The nanobody covered a surface of its target, an HTH MerR-type domain-containing protein from Hyphomicrobiales, made up of a helical face, an adjoining strand and a short helix-and-loop segment. Structures and binding outcomes alike were computed rather than measured. Residues are numbered sequentially along each chain, without an antibody numbering scheme.

Target sequence: MQFTPGQLRETVGISVETYRHWKRVLPPFADRQGYVAGFSIGDLVAARVLRCLTETFGVRAGHLSELSVAIVRLCNASPWAKLIDRDVVIAPEAQTCRMVGHGTESVRDKPIIICPMSPLMMELGSALKGLLPASEQQQFQFPPVEFSDVRRRAGRSS

Starting nanobody: QVQLVESGGGLVQTGGSLRLSCAASGRTLIPEAMGWFRQAPGKEREFVSSIFWKGDRAFYANSVKGRFTISRDNAKNTVYLQMNSLKAEDTAVYYCAAIFPERDDGEEEILKFYWGQGTQVTVSS

Co-folded model of the target and the binder:
């Protein structure tokens, strides 16, 4: 399944200006043609991680050029279900990027960035509901979500 | 341990050409990607060009497209940057960068970044 640049911007939550900047400075986004679909689900996951690094951690996009290659590689290495219980760990002084089991990074003698995948992927999965057939949406819901079933949750109405 | 050694920098007039080289030495691992960054005095380091070892795909910053060409020599783990039609704005220290996979005993993939010491490129009129 592949996504257009517009679908990527909408689901990941970045502006057209941000996307154009990423095309200039991030190799995985360069040479993408027009409005043609070409992004994988792993690319969307990676883009959401990159948004977290720029918006939450304040990292300039121009400083993410090689790291973006690594993040795209790691987010495409496993299916959606296996990514949700992982953390992306970036160790600038060690010059490494890793995908590790959630909460398993424990001993630190140097500054690191830990980006838990679960909240990012839950947000991404929610955004994808409007773009995909219902049969494909099951793979993006962990755990099951109750929206409108008041019989199963106190205080809910719908 | 991987070391990146740049060469080919120097002084050149506007409109001239230079060819940078960067050789990766040390371990026998195949890189994931290699590329070039540059930093002008008082400015932040910026991406110039990169090439993936799979598929020969090359990427360029907009400011250098059509003037610079990146290439590689797989046998030597070496990347080259052919810089043509040089402008004063191209004056910078050029750094080689590389990404190598590191395999551990587990199923985790570890990607490690390496940087060269840099080579000076000066474009004067």
């Amino acid at each position: 399944m592949q996504f257009t640049p517009g679908q990527l911007r909408e689901t990941v939550g970045i502006s057209v200006e941000t996307y154009r900047h990423w095309k200039r400075v991030l190799p995985p986004f360069a040479d993408r043609q027009g409005y043609v679909a070409g992004f994988s689900i792993g690319d969307l996951v990676a883009a959401r991680v990159l948004r977290c690094l720029t918006e939450t951690f304040g990292v300039r996009a121009g400083h993410l050029s090689e790291l973006s290659v690594a993040i795209v590689r790691l987010c495409n290495a496993s299916p959606w279900a296996k990514l949700i219980d992982r953390d992306v760990v970036i160790a600038p002084e060690a010059q490494t990027c890793r995908m590790v089991g959630h909460g398993t990074e424990s001993v630190r003698d140097k500054p690191i960035i830990i980006c838990p995948m679960s909240p990012l992927m839950m947000e991404l999965g929610s955004a994808l509901k409007g773009l995909l057939p219902a049969s494909e949406q099951q793979q993006f819901q962990f755990p099951p979500v109750e929206f409108s079933d008041v019989r199963r949750r106190a205080g809910r109405s719908s | 341990q991987v070391q990146l050694v740049e060469s080919g920098g120097g002084l050149v007039q506007t409109g001239g050409s230079l060819r940078l080289s960067c050789a990766a030495s040390g371990r026998t691992l195949i890189p994931e990607a290699m590329g070039w960054f540059r930093q002008a005095p008082g400015k932040e380091r910026e991406f110039v060009s990169s090439i993936f070892w799979k598929g020969d795909r090359a990427f360029y910053a907009n400011s250098v497209k059509g003037r610079f060409t990146i290439s590689r020599d797989n046998a030597k783990n070496t990347v080259y940057l052919q810089m043509n039609s040089l402008k004063a704005e191209d004056t910078a220290v050029y750094y080689c960068a590389a990404i190598f996979p590191e395999r551990d005993d587990g199923e985790e993939e570890i990607l490690k970044f390496y940087w060269g010491q840099g080579t000076q490129v000066t474009v004067s009129s």

Initially, the nanobody's CDR3 lay along the target strand, with Leu111 and Phe113 also reaching the helix, where Glu32 of CDR1 formed a salt bridge with target Arg73. Each design was compared with the template, the best sequence up to that point.

The CDR3 mutation E108Q improved the modelled interface and was carried forward. Glutamine kept glutamate's contact with target Val100, and binder Arg57 gained one with target Arg32. Removing a charge beside a nonpolar side chain may have helped.

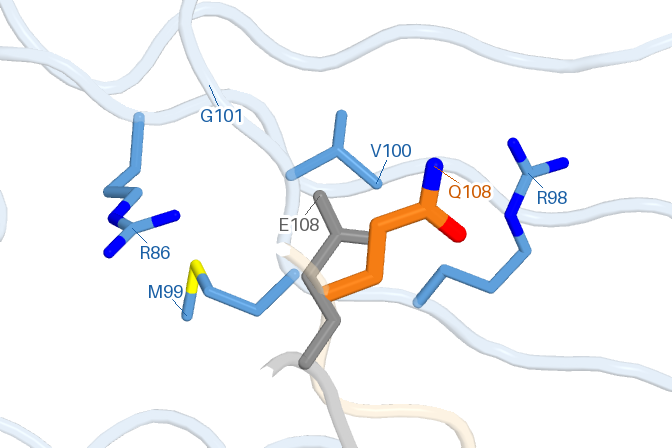
E108Q near target Val100, with the old side chain gray, the new one orange and target residues blue. Throughout, dashed lines are the polar contacts of just the one model drawn; the discussion ignores those that don't recur across predictions.

Together, D56I, R57I, L111F and F113I were predicted to bind far worse. Binder Leu111 and Phe113 had contacted the helix while hydrogen bonding to the backbone of target Cys97 and Gln95, respectively. Reshaping both may have spoiled this fit, but no reliable pose emerged to separate their effects from the CDR2 changes.

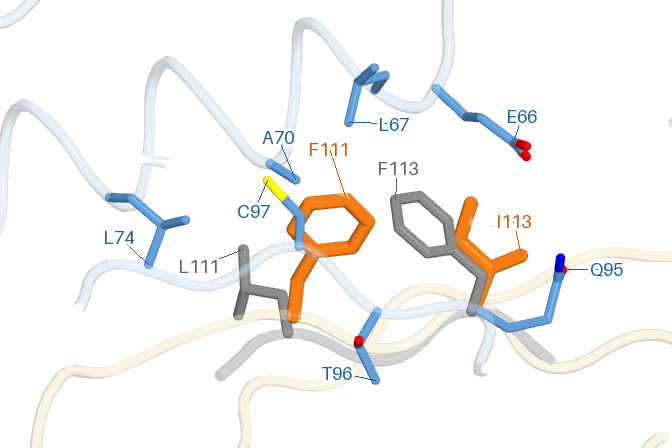
F113I and L111F among target Glu66, Leu67, Ala70, Leu74 and Cys97.

With A97N and F113H, the modelled interface deteriorated sharply, and the nanobody could not be placed with confidence. Binder Ala97 had no stable target contact, whereas Phe113 had lain against target Leu67 and Ala70, which might suit a polar histidine poorly.

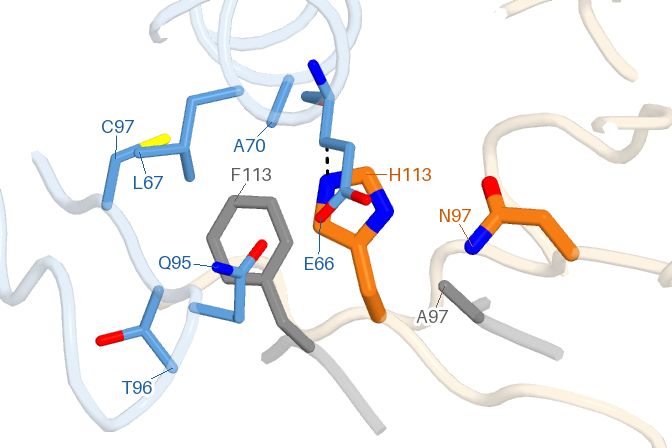
F113H and A97N with target Glu66, Leu67, Ala70 and Gln95.

The pair F59L and L111Y was predicted to weaken binding, and its pose was uncertain. Phe59 in CDR2 had covered target Val25 and Pro27, while Leu111 had sat against target Ala70, Arg73 and Leu74. Either lost aromatic surface at the first site or extra bulk at the second could have been responsible.

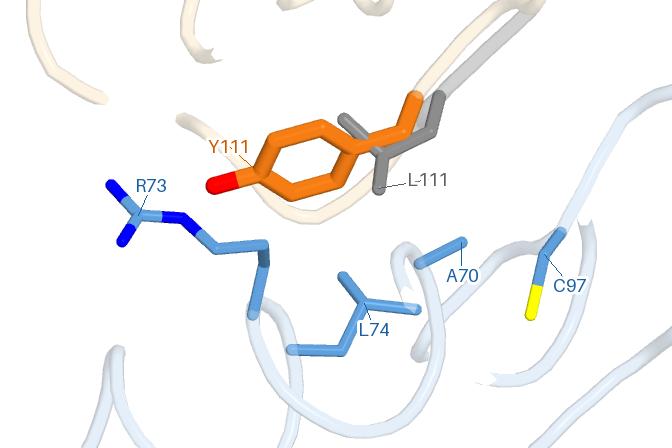
L111Y beside target Ala70, Arg73, Leu74 and Cys97.

The predicted effect of E32D with F59D was negative, with no dependable pose. Shortening binder Glu32 may have strained its salt bridge to target Arg73, and replacing binder Phe59 brought a charge to a largely nonpolar patch.

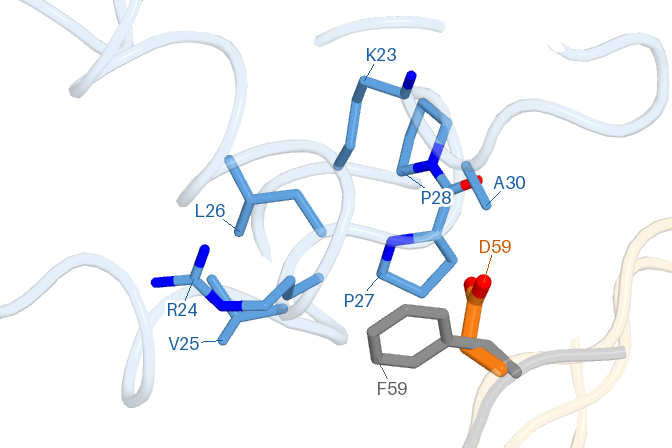
F59D near target Arg24, Val25, Pro27 and Ala30.

Combining L29S, A58M, I99L and E109L was predicted to strengthen binding, and this design became the template. Binder positions 29 and 58 made no lasting target contact before or after. In CDR3, Leu99 retained target Val69 and exchanged Glu66 for Ala70. Leu109 kept glutamate's backbone hydrogen bond to target Met99 and its contact with Leu74, plausibly a better neighbour for a hydrophobic residue. Binder Arg45 also gained a salt bridge to target Glu66, although Phe113 lost some contact with the strand. No single mutation could be credited.

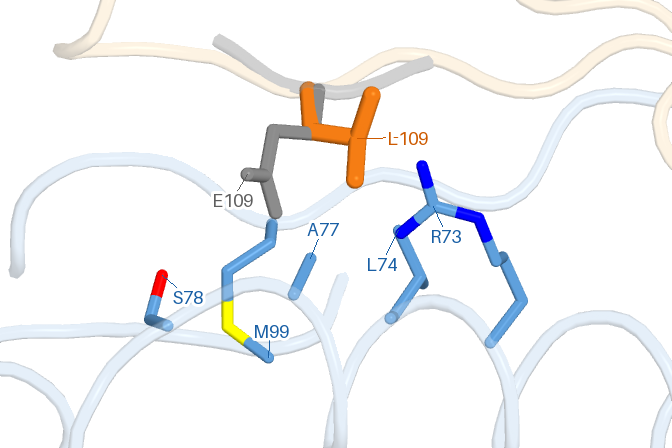
E109L with target Arg73, Leu74, Ala77 and Met99.

On its own, L111M was predicted to bind worse. Methionine preserved leucine's contacts, so these did not explain the result. Elsewhere, binder Lys65 lost a salt bridge to target Asp31, and binder Leu109 lost its backbone bond to target Met99.

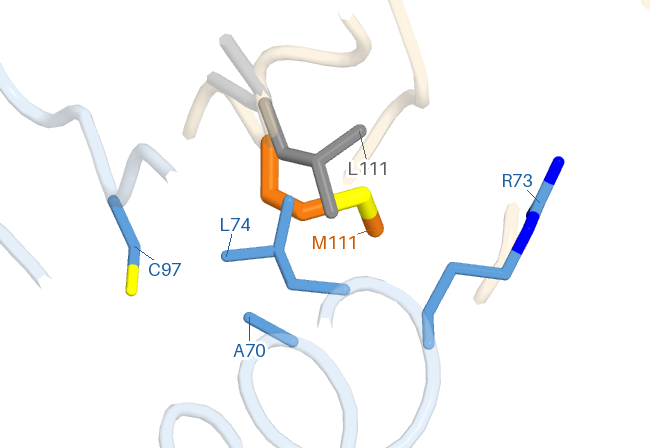
L111M against target Ala70, Arg73, Leu74 and Cys97.

R57I left predicted binding essentially unchanged and was not retained. This CDR2 arginine had stood near the like-charged target Arg32, which isoleucine only grazed. Any relief of repulsion was apparently too small to matter.

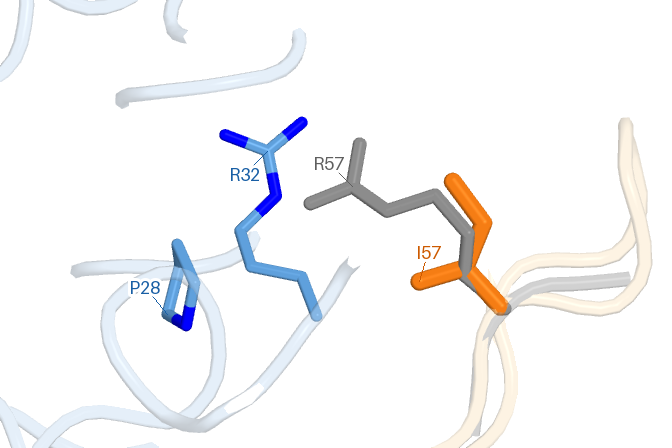
R57I near target Pro28 and Arg32.

A design carrying F52R, F59T, G106A and L109K was predicted to bind much worse and found no convincing pose. It replaced hydrophobic binder side chains at target Val69 (Phe52), Pro27 and Pro28 (Phe59) and Leu74 (Leu109) with polar or charged ones, a likely cost. Binder Gly106 had been peripheral.

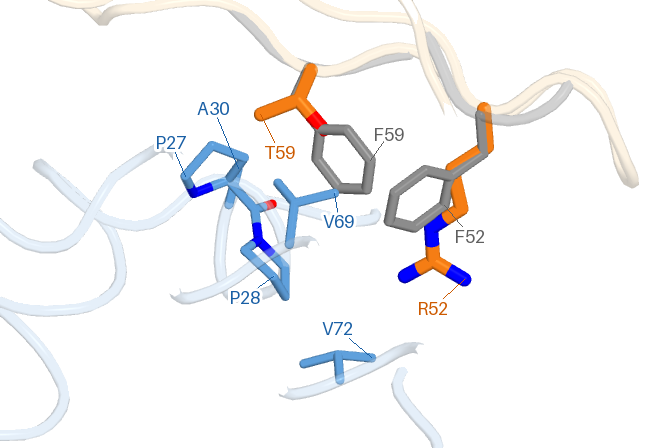
F59T and F52R with target Pro27, Pro28, Ala30 and Val69.

L111P with K112R had a strongly negative predicted effect, leaving the pose unresolved. Proline lacks an amide hydrogen and restricts the backbone, so it may have disrupted the pairing of binder position 111 with target Cys97. The exchange beside target Thr96 was more conservative.

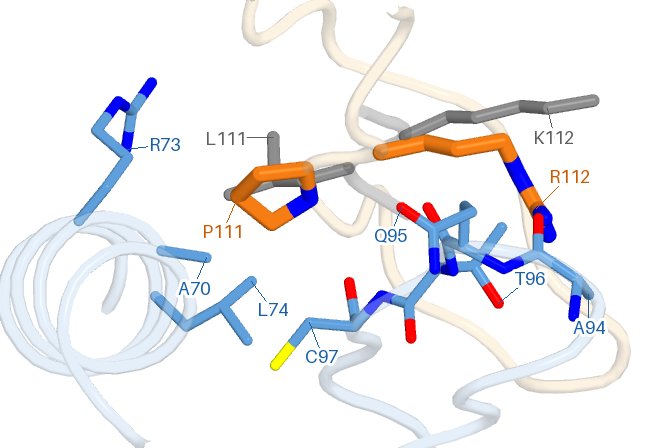
L111P and K112R along target Leu74, Gln95, Thr96 and Cys97.

The modelled interface deteriorated with F52V. The smaller CDR2 side chain lost phenylalanine's contact with target Val69 and only brushed Arg73. A new contact between binder Tyr60 and target Gln33 evidently did not compensate.

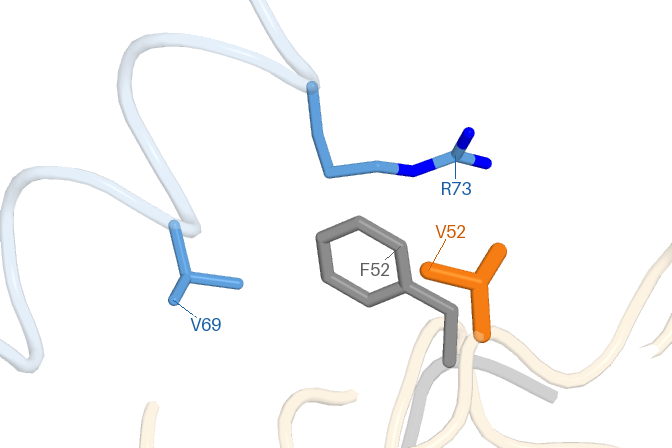
F52V near target Val69 and Arg73.

F52D, R57I, Q108N and L111M together improved the modelled interface, and all entered the template. Binder Asp52 traded the Val69 contact for a salt bridge with target Arg73, Ile57 rested against target Arg32, and Asn108 and Met111 kept their predecessors' contacts. Binder Met58 gained a backbone hydrogen bond to target Gln33, while Phe113 withdrew from target Leu67 and Ala70. Since R57I alone had been neutral and L111M unfavorable, the salt bridge was a plausible contributor, though its effect was not isolated.

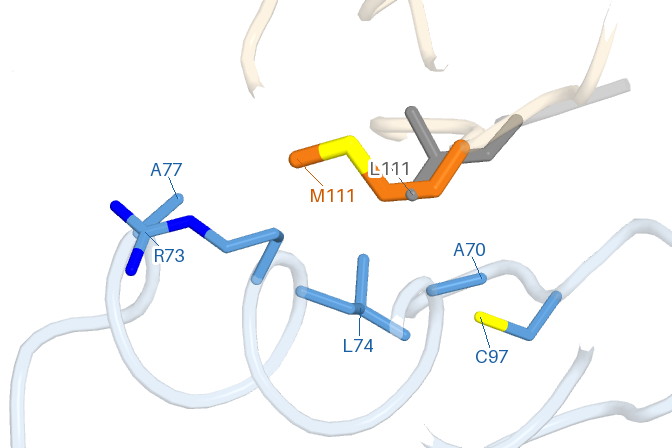
L111M with target Ala70, Arg73, Leu74, Ala77 and Cys97.

K112R alone made no appreciable difference to predicted binding, so lysine stayed. Both side chains touched target Thr96, and binder Trp115 gained contact with target Gln95. This tolerance pointed to proline as the likelier problem in the earlier pair.

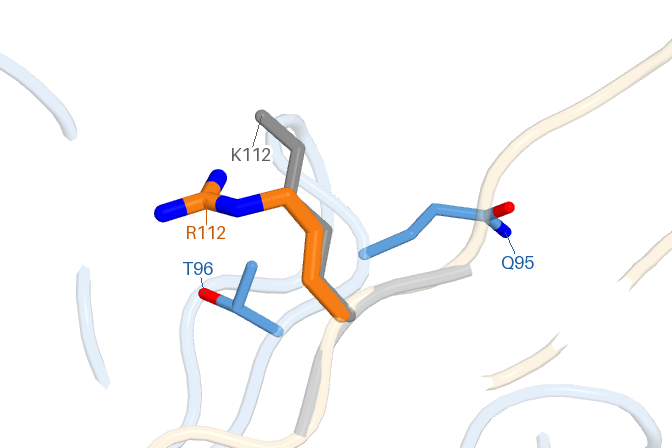
K112R beside target Gln95 and Thr96.

A33S, F59Y, M111E and F113N were jointly predicted to weaken binding greatly, and no trustworthy pose remained. All increased polarity. Binder Met111 had contacted target Ala70 and Leu74, and Phe113 had contacted target Val69, so glutamate and asparagine were probably poor substitutes, although the other mutations may have contributed.

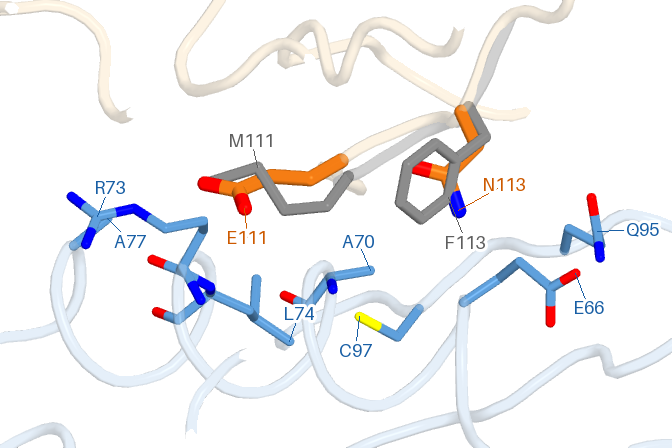
M111E and F113N among target Glu66, Ala70, Arg73 and Leu74.

For D104Y, the predicted effect was negative. The CDR3 aspartate had formed a salt bridge with target Arg98, whereas tyrosine found no stable partner. That loss seemingly outweighed gains elsewhere, including a salt bridge from binder Glu107 to target Arg86.

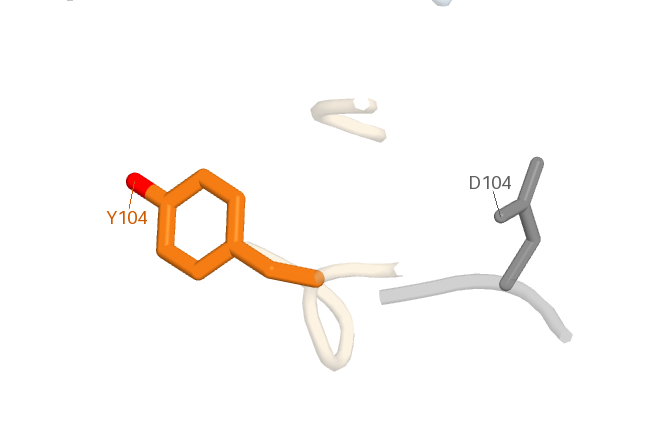
D104Y, with no target residue close enough to be drawn.

The design with A33G and D52E was predicted to bind better and replaced the template. Glycine gave up binder Ala33's marginal contact with target Val69. Binder Glu52 kept the salt bridge to target Arg73 and now also lay against that residue, suggesting that its extra length helped, although neither mutation was tried alone.

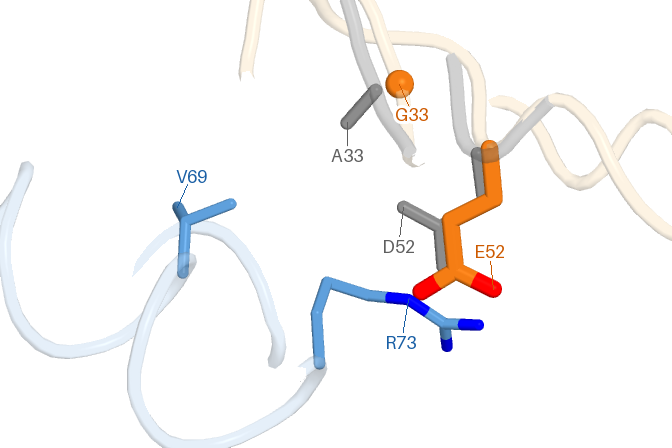
D52E and A33G with target Val69 and Arg73.

F113L improved the modelled interface and was kept. Phenylalanine had by then been touching target Glu66 and Val69. Leucine exchanged Val69 for Leu67 and restored the backbone hydrogen bond to target Gln95, though binder Tyr60 and Lys65 lost contacts with target Asp31. A smaller hydrophobic side chain may have let CDR3 settle closer to the strand.

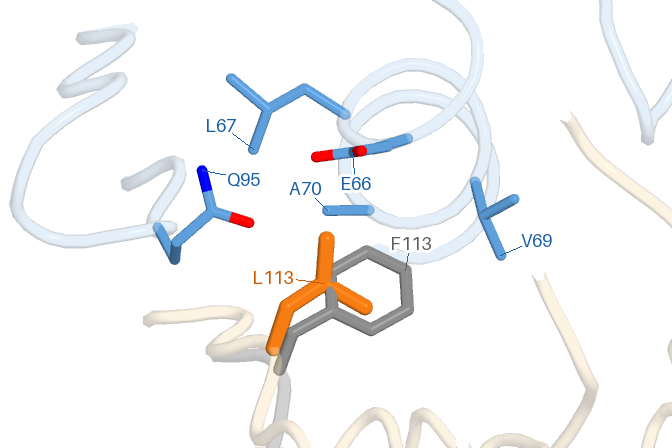
F113L among target Glu66, Leu67, Val69, Ala70 and Gln95.

With E52Q, M58Q, L99F and K112L, the nanobody was predicted to bind far worse and lacked a credible pose. Binder Gln52 could not form a salt bridge with target Arg73, and Phe99 may have crowded target Val69 and Ala70. The shares of these and of the changes beside target Gln33 and Thr96 remained unknown.

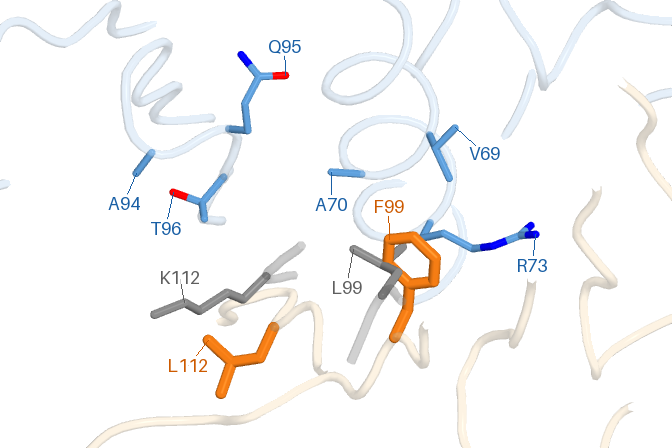
L99F and K112L with target Val69, Ala70, Arg73 and Thr96.

The best design overall was therefore the template produced by F113L, which had a confidently modelled interface and was predicted to bind far better than the start.

Final nanobody: QVQLVESGGGLVQTGGSLRLSCAASGRTSIPEGMGWFRQAPGKEREFVSSIEWKGDIMFYANSVKGRFTISRDNAKNTVYLQMNSLKAEDTAVYYCAALFPERDDGENLIMKLYWGQGTQVTVSS

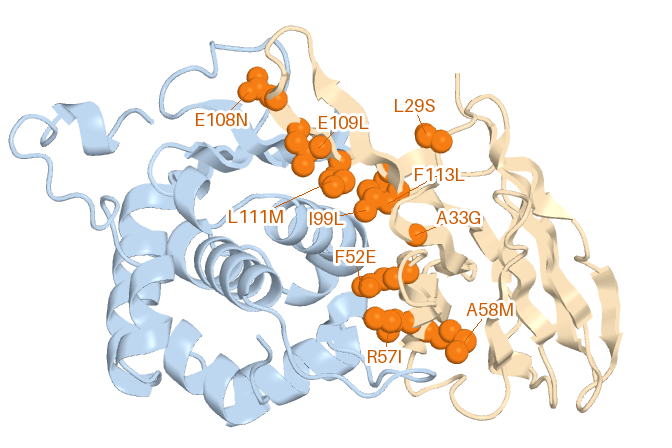
The final complex, with the target pale blue, the binder pale orange and side chains differing from the start as orange spheres.

For this target, the predictions favored a CDR3 whose backbone paired with target Met99, Cys97 and Gln95 through binder positions 109, 111 and 113. These positions and position 99 presented nonaromatic hydrophobic side chains to the helix: leucine at 99, 109 and 113, and leucine or methionine at 111. Acidic binder residues met the target's arginines, with Glu32 and Glu52 at Arg73 and Asp104 at Arg98, while binder Arg45 paired with target Glu66. A neutral amide suited binder position 108, and Phe59 covered the region around target Pro28.

The predictions disfavored valine at binder position 52 and tyrosine at 104. Less certainly, because these changes came in combinations, they argued against proline or aromatic residues at 111, polar residues at 109, 111 or 113, extra bulk at 99, and replacing Phe59.